Client: What is the target, and where does the binder sit?

Consultant: It is a phage tail assembly protein from Eubacteriales, possibly a single domain of it. A 92-residue minibinder sits mainly against the helix and loop at its C-terminal end. All structures and outcomes here are computed predictions, not assay measurements.

Client: Here is the target sequence: MEEKRTEKQETAVQEEAAPKRKNDWKVIRLSKAVMHMGNPVRELDLTGLDSLTLDDMTELYNLYEELGGTGTIMQESSLLFAKLVTQRLTGLTMETLGQIPAKDAVKLKNRLYRFFYMSV

And the starting binder: GLKKLKEFFKQLSEEELQKVLDAFWDVVDNKSDSQMEAFAGAFQYGTLEGIKVMKEGFLQAAEQRKNSKDKKLVELLKQSAEALEKEIKEQQ

The two are predicted to dock like this:
Amino acid sequence: MEEKRTEKQETAVQEEAAPKRKNDWKVIRLSKAVMHMGNPVRELDLTGLDSLTLDDMTELYNLYEELGGTGTIMQESSLLFAKLVTQRLTGLTMETLGQIPAKDAVKLKNRLYRFFYMSV
Amino acid sequence: GLKKLKEFFKQLSEEELQKVLDAFWDVVDNKSDSQMEAFAGAFQYGTLEGIKVMKEGFLQAAEQRKNSKDKKLVELLKQSAEALEKEIKEQQ
Repeated sequence: MEEKRTEKQETAVQEEAAPKRKNDWKVIRLSKAVMHMGNPVRELDLTGLDSLTLDDMTELYNLYEELGGTGTIMQESSLLFAKLVTQRLTGLTMETLGQIPAKDAVKLKNRLYRFFYMSV
Repeated sequence: GLKKLKEFFKQLSEEELQKVLDAFWDVVDNKSDSQMEAFAGAFQYGTLEGIKVMKEGFLQAAEQRKNSKDKKLVELLKQSAEALEKEIKEQQ
């Protein structure tokens, strides 16, 4: 008779191996390189997600609103919010991130949603 | 909420489990906002709706690979969905 309270076991099992490439799902390979200051960028390294603090989130929400973002709490699925989180974690400019192919941007947004809502 | 799925996963080798999970998460990469909310419900609260959407995710992963030479992975994905179906029936 098992309790269902550990519904996140498949996520924990996936993470358990701490594979050589540190949570591959937090490193997003782009389908096409984008240029940042003359250098090609082929992936977005979001492993810094694990170090975000409440203060970081407050700053990100404030910036989201400053840039015209609308809506309520937990805008992690928003493309603009995803762009801001990615900028903070990678140092890439908003201009560079704006060149990300649309399909890669949806993938990015969904992986951020996974982090905030599905990987506890 | 995911008891049956976890029981099935315990039967898999580490390599098999990793392949199944990778295939499932590949499907998640392309889901709509509403589907992502349903997935979160399964993980956070064990919701029946979320478990149903998870089952559909495993079936979609299997369908995407129906012509793959890795027939074992396709079968394991289908068995993952079957485990969730058992969970759904248990919760009604």

How are designs compared?

Consultant: Each mutates the parent, the best binder so far, and is ranked against it. The target offers polar side chains at K107, K109, N110, R111 and R114, and a more hydrophobic patch at Y113, Y117 and M118.

Client: What does K3M+W25Q do?

Consultant: The binder's K3, in helix 1, makes no lasting target contact, while its W25, in helix 2, rests on target R114 and M118. The pair is predicted to weaken binding. No reliable pose emerges. Glutamine probably cannot replace the broad indole surface, though the mutations are not separated.

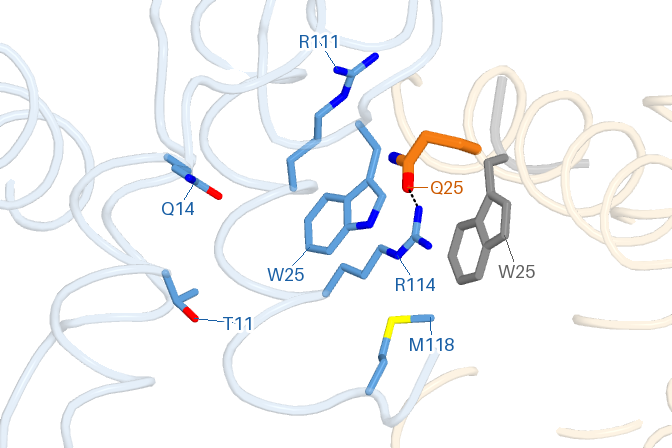
W25Q, with the old side chain gray and the new one orange, and target residues including R111, R114 and M118 in blue. Here and below, any dashes link polar atoms that lie close in one sampled model; the description keeps to bonds found in a majority of the models.

Client: And D29W+F43T?

Consultant: D29, in binder helix 2, lies against target K107, forms a salt bridge with R111 and hydrogen-bonds to N110 through its own backbone. F43, in binder helix 3, touches target M118. This design ranks far lower, and its placement is uncertain. Losing the charge pair, the aromatic packing or both could be responsible.

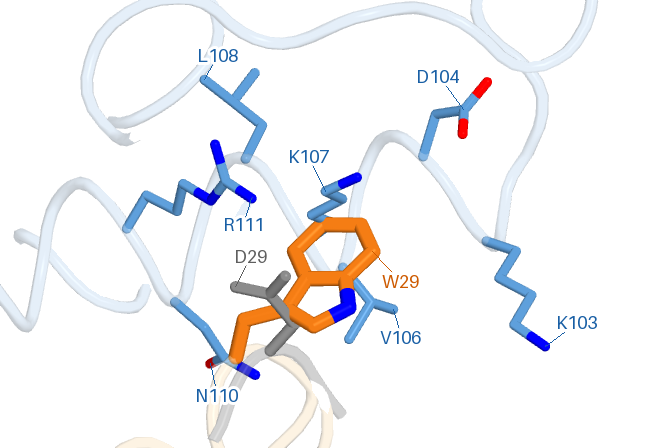
D29W overlaid on the parent's pose, near target K107, N110 and R111.

Client: How about K3Y+D29T?

Consultant: This replaces the noncontacting K3 and the aspartate paired with target R111. Predicted binding weakens, with no dependable pose. Threonine is polar but uncharged, so the missing salt bridge is a plausible cause.

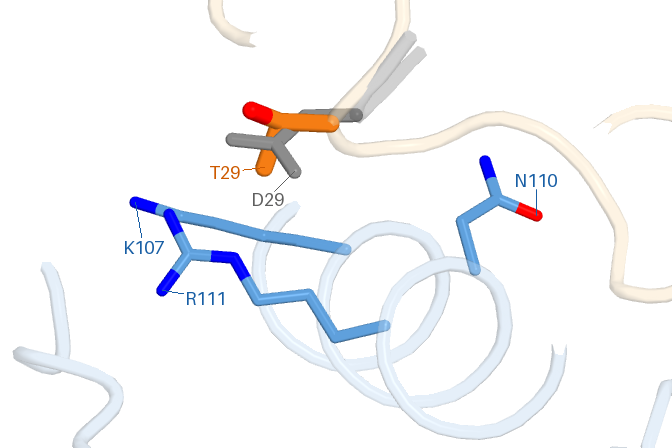
D29T placed on the parent's pose, beside target K107, N110 and R111.

Client: What happens with D29E+A40R?

Consultant: D29 pairs with target R111, and A40, in binder helix 3, sits against target Y113. The design falls far below the parent and has no trustworthy pose. Glutamate keeps the charge but reaches farther, while arginine brings bulk and charge to a hydrophobic patch. Either might spoil the fit.

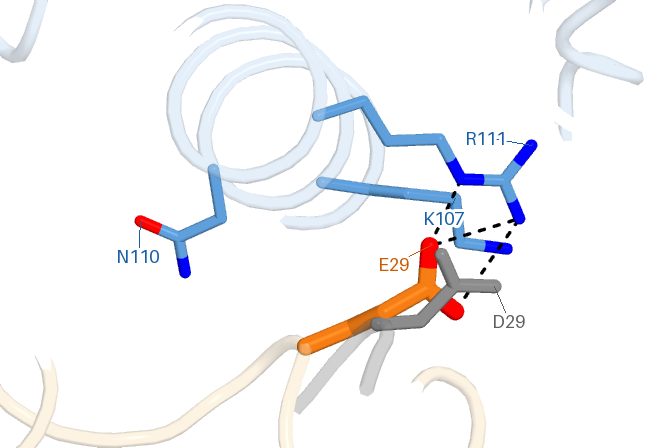
D29E with target K107, N110 and R111.

Client: What about K3A alone?

Consultant: K3 has no regular partner on the target, and the ranking is essentially unchanged. Alanine finds no partner either, although the pose moves. The lysine seems dispensable, and the parent stays.

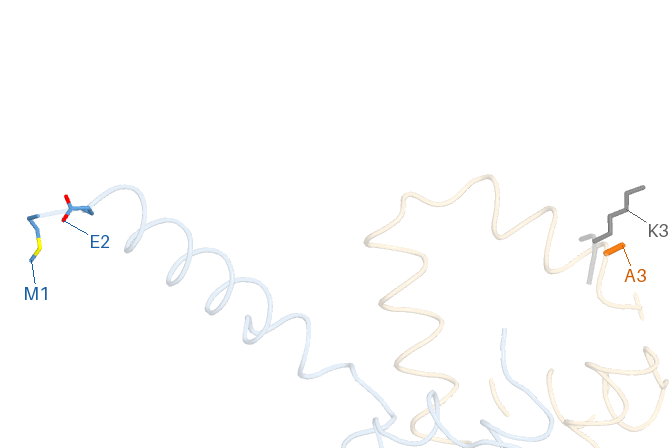
K3A with target M1 and E2.

Client: How does G1T+F43Y fare?

Consultant: G1, at the binder's N-terminus, has no persistent contact, whereas F43 leans on target M118. The design ranks lower. Its pose is unresolved, but tyrosine's hydroxyl may be awkward to bury against methionine. A contribution from G1T remains possible.

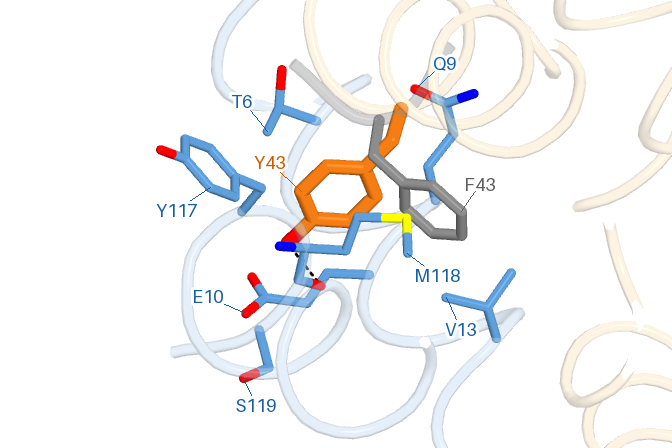
F43Y with target residues including Y117, M118 and S119.

Client: And A40V?

Consultant: A40 touches target Y113. With valine there, predicted binding is about the same. The binder shifts, and valine reaches target Y113, Y117 and M118. A small increase in size appears tolerated, but the wider contact brings no clear gain, so alanine stays.

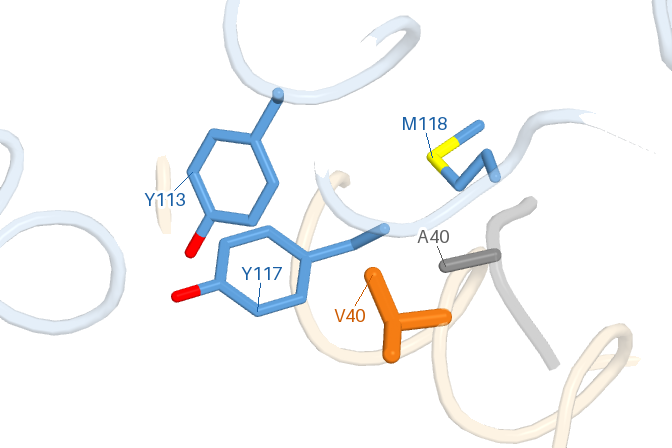
A40V among target Y113, Y117 and M118.

Client: What comes of D29Y+Q44D?

Consultant: D29 meets target K107, N110 and R111, and Q44, in binder helix 3, hydrogen-bonds to the backbone of target Y117. Together the mutations are predicted to weaken binding greatly. No convincing pose is available. Tyrosine cannot form the salt bridge, and aspartate is shorter than glutamine and lacks its hydrogen-bond donor, so both sites may suffer.

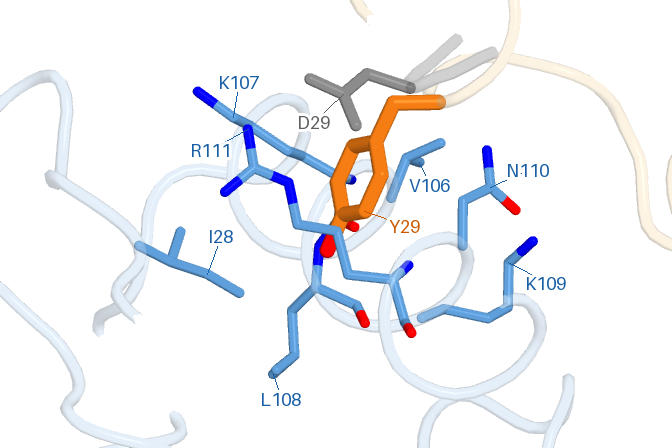
D29Y superimposed on the parent's pose, near target K107, N110 and R111.

Client: What of K3R+K31R?

Consultant: K3 lacks a stable contact, while K31, in the loop between binder helices 2 and 3, bonds through its backbone to target N110. The pair ranks lower, without a well-defined pose. Both mutations preserve charge, and the contacts do not explain the drop.

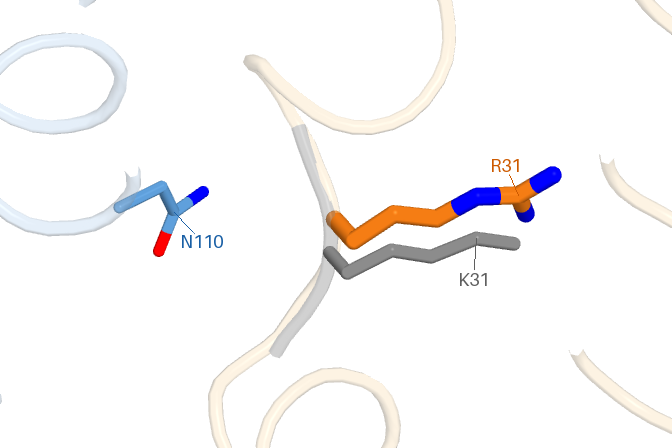
K31R beside target N110.

Client: And F43K by itself?

Consultant: F43 lies against target M118. Swapping it for lysine sharply weakens predicted binding and leaves the binder's position uncertain. Here the effect belongs to one mutation. Methionine's nonpolar side chain probably suits a phenyl ring much better than a flexible, charged chain.

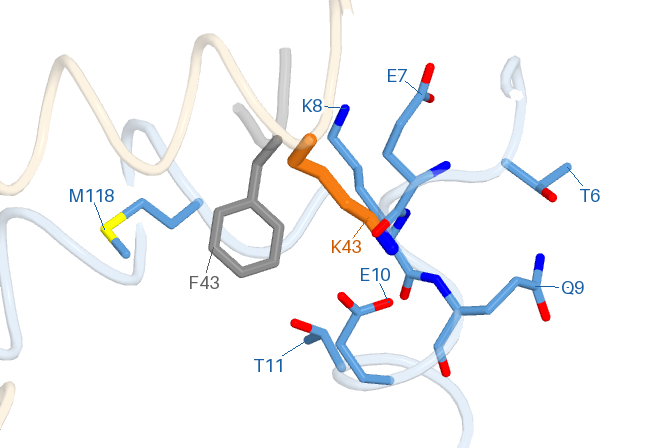
F43K overlaid on the parent's pose, with target M118 and T6 through T11.

Client: Where does W25Y+F43W land?

Consultant: Both original binder residues touch target M118, and W25 also covers target R114. The design lands lower than the parent, with no reliable pose. One ring system shrinks and the other grows, suggesting that shape matters beyond aromatic character at one position or both.

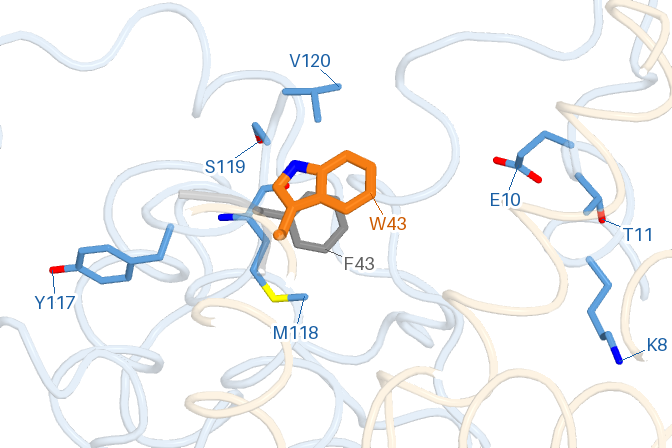
F43W with target residues including Y117, M118 and V120.

Client: What about A40M+Q91W?

Consultant: A40 contacts target Y113, and Q91, in binder helix 5, has no consistent contact. Binding is predicted to be much weaker. The pose is uncertain. Methionine may be too long for a space that accepts valine, but Q91W cannot be ruled out.

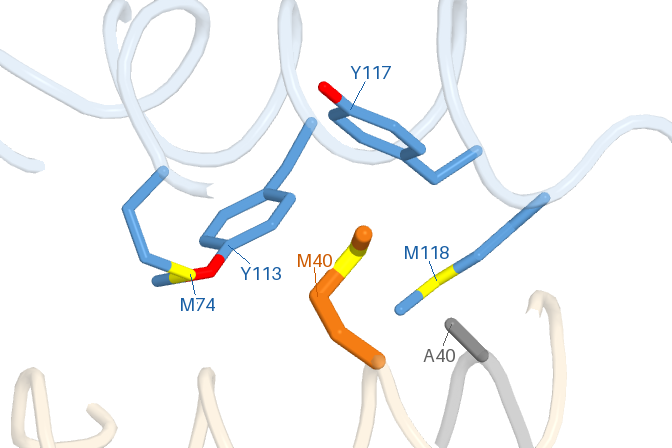
A40M with target M74, Y113, Y117 and M118.

Client: And W25S+A40W?

Consultant: The binder's W25 covers target R114 and M118, and its A40 meets target Y113. This ranks far lower, and no arrangement is dependable. Serine presumably leaves a gap at one site, while tryptophan may crowd the other.

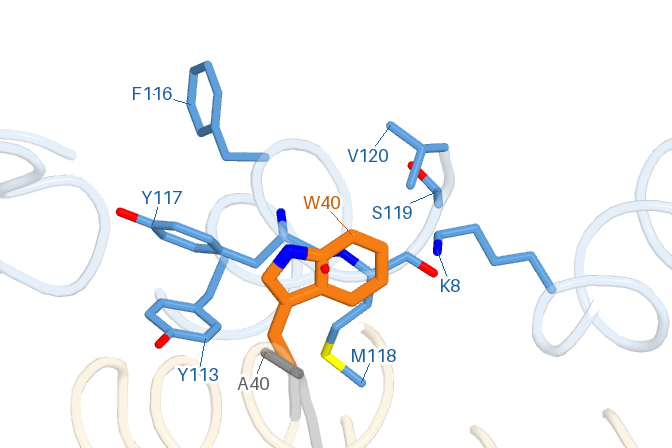
A40W placed on the parent's pose, near target Y113, F116, Y117 and M118.

Client: What does K31N change?

Consultant: K31 bonds to target N110 through the binder's backbone. The design ranks about level with the parent, which is retained. Asparagine keeps that bond in a shifted pose, as one might expect of a contact made by main-chain atoms.

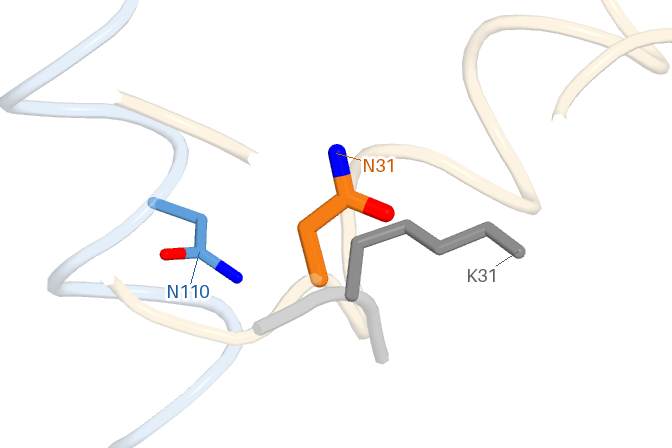
K31N beside target N110.

Client: How about K3N+D22Y?

Consultant: Neither K3 nor D22, in binder helix 2, contacts the target consistently. The mutations are predicted to weaken binding, and the pose becomes unreliable. The contacts offer no explanation.

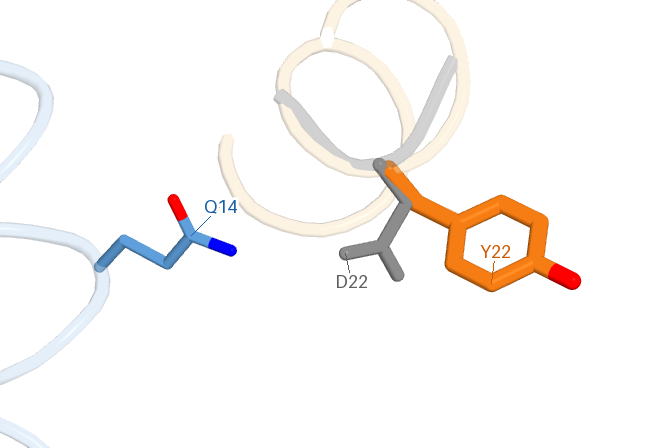
D22Y superimposed on the parent's pose, with target Q14.

Client: And K31M+D33N?

Consultant: K31 has its backbone bond to target N110, and D33, in binder helix 3, forms a salt bridge with target K109. This pair is predicted to strengthen binding, and the design becomes the parent. The pose shifts, M31 keeps the backbone bond, and N33 hydrogen-bonds to target K109. A neutral amide may be cheaper to remove from water than a carboxylate, but neither mutation can take the credit alone.

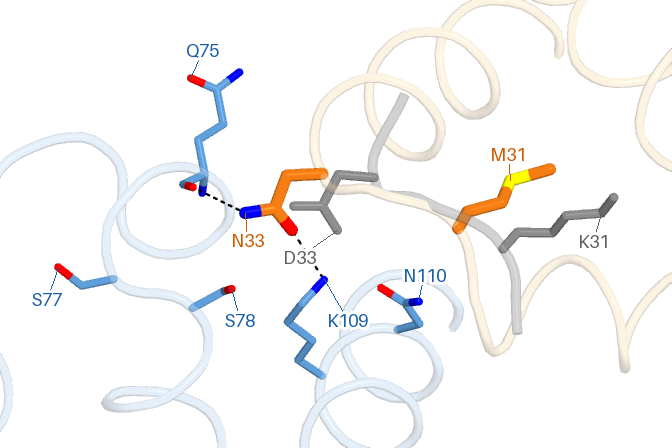
K31M+D33N with target Q75, S77, S78, K109 and N110.

Client: What does N33H do to that parent?

Consultant: N33 hydrogen-bonds to target K109. With histidine, the design ranks lower. The binder moves, and the ring only grazes target S77 and K109. It probably cannot position a hydrogen-bonding atom as the smaller amide does, so N33 stays.

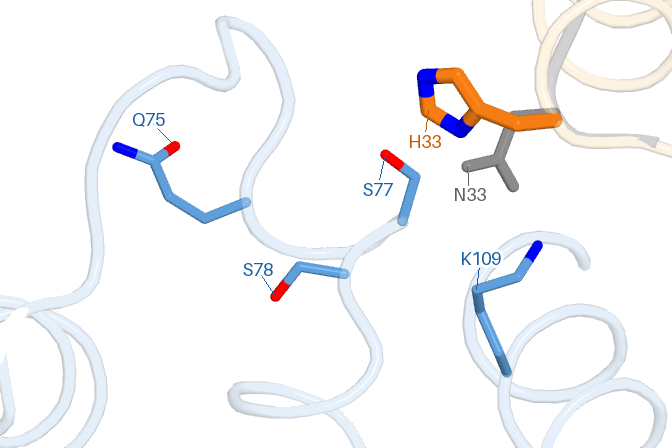
N33H with target Q75, S77, S78 and K109.

Client: What about F39L?

Consultant: F39, in binder helix 3, presses against target M118. The design ranks far higher and takes over as parent. Leucine still touches M118, and in the shifted pose binder N33 gains a hydrogen bond to the backbone of target S77. Binder W25 loses a contact with target V120 that it has in the preceding parent. The smaller side chain may let the helix settle better while keeping a hydrophobic contact.

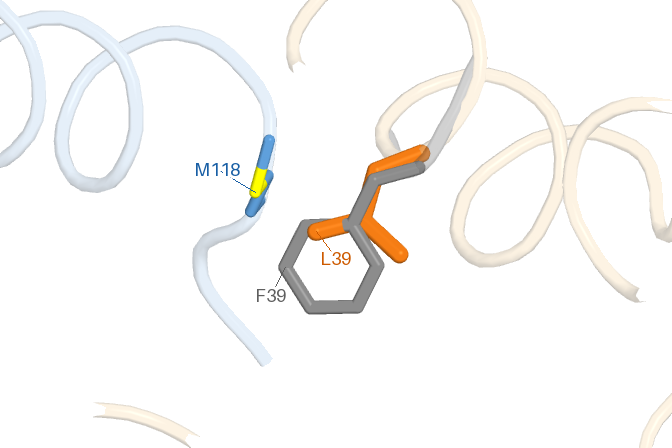
F39L against target M118.

Client: And N33D+A40Y?

Consultant: In this parent, N33 bonds to target K109 and the S77 backbone, while A40 touches target M118. Predicted binding weakens. As the pose moves, D33 forms a salt bridge with target K109 but lacks the S77 bond, Y40 lies on target Y113 and Y117, and binder Q44 loses its bond to the Y117 backbone. The lost hydrogen bonds may outweigh the new contacts, though each mutation's share is unknown.

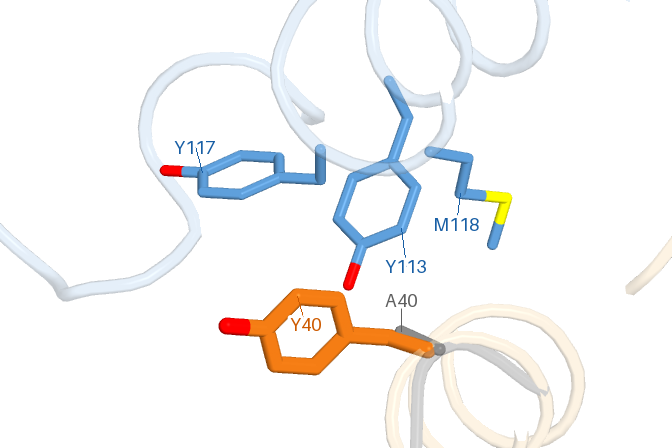
A40Y with the parent overlaid on the new pose, near target Y113, Y117 and M118.

Client: Which design ranks highest overall?

Consultant: The one carrying K31M+D33N+F39L, which ranks far above the start and has a confidently predicted interface. Its sequence is: GLKKLKEFFKQLSEEELQKVLDAFWDVVDNMSNSQMEALAGAFQYGTLEGIKVMKEGFLQAAEQRKNSKDKKLVELLKQSAEALEKEIKEQQ

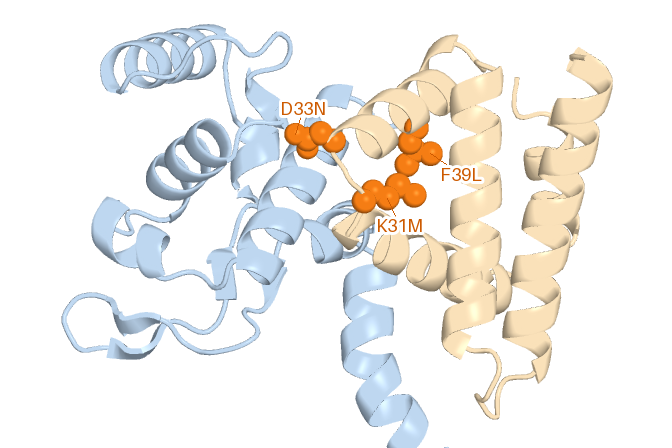
The whole final complex, target pale blue and binder pale orange, with the side chains changed by K31M+D33N+F39L as orange spheres.

Client: So what does this target want from a binder?

Consultant: The predictions favor a well-fitted hydrophobic cluster around target M118, built from binder W25, M36, L39, A40 and F43. Leucine is strongly preferred to phenylalanine at 39. Position 40 suits a small residue, alanine or valine, and every design replacing W25 or F43 ranks lower.

They also favor specific polar contacts around that cluster: binder D29 paired with target R111, a neutral amide at 33 reaching target K109 and the S77 backbone, and binder Q44 reaching the backbone of target Y117. The backbones of binder V28, D29 and M31 engage target N110.

Avoid lysine at 43 and histidine at 33, which each weaken predicted binding alone. Large residues at 40 and replacements for D29 also look unfavorable, although that evidence comes only from paired mutations.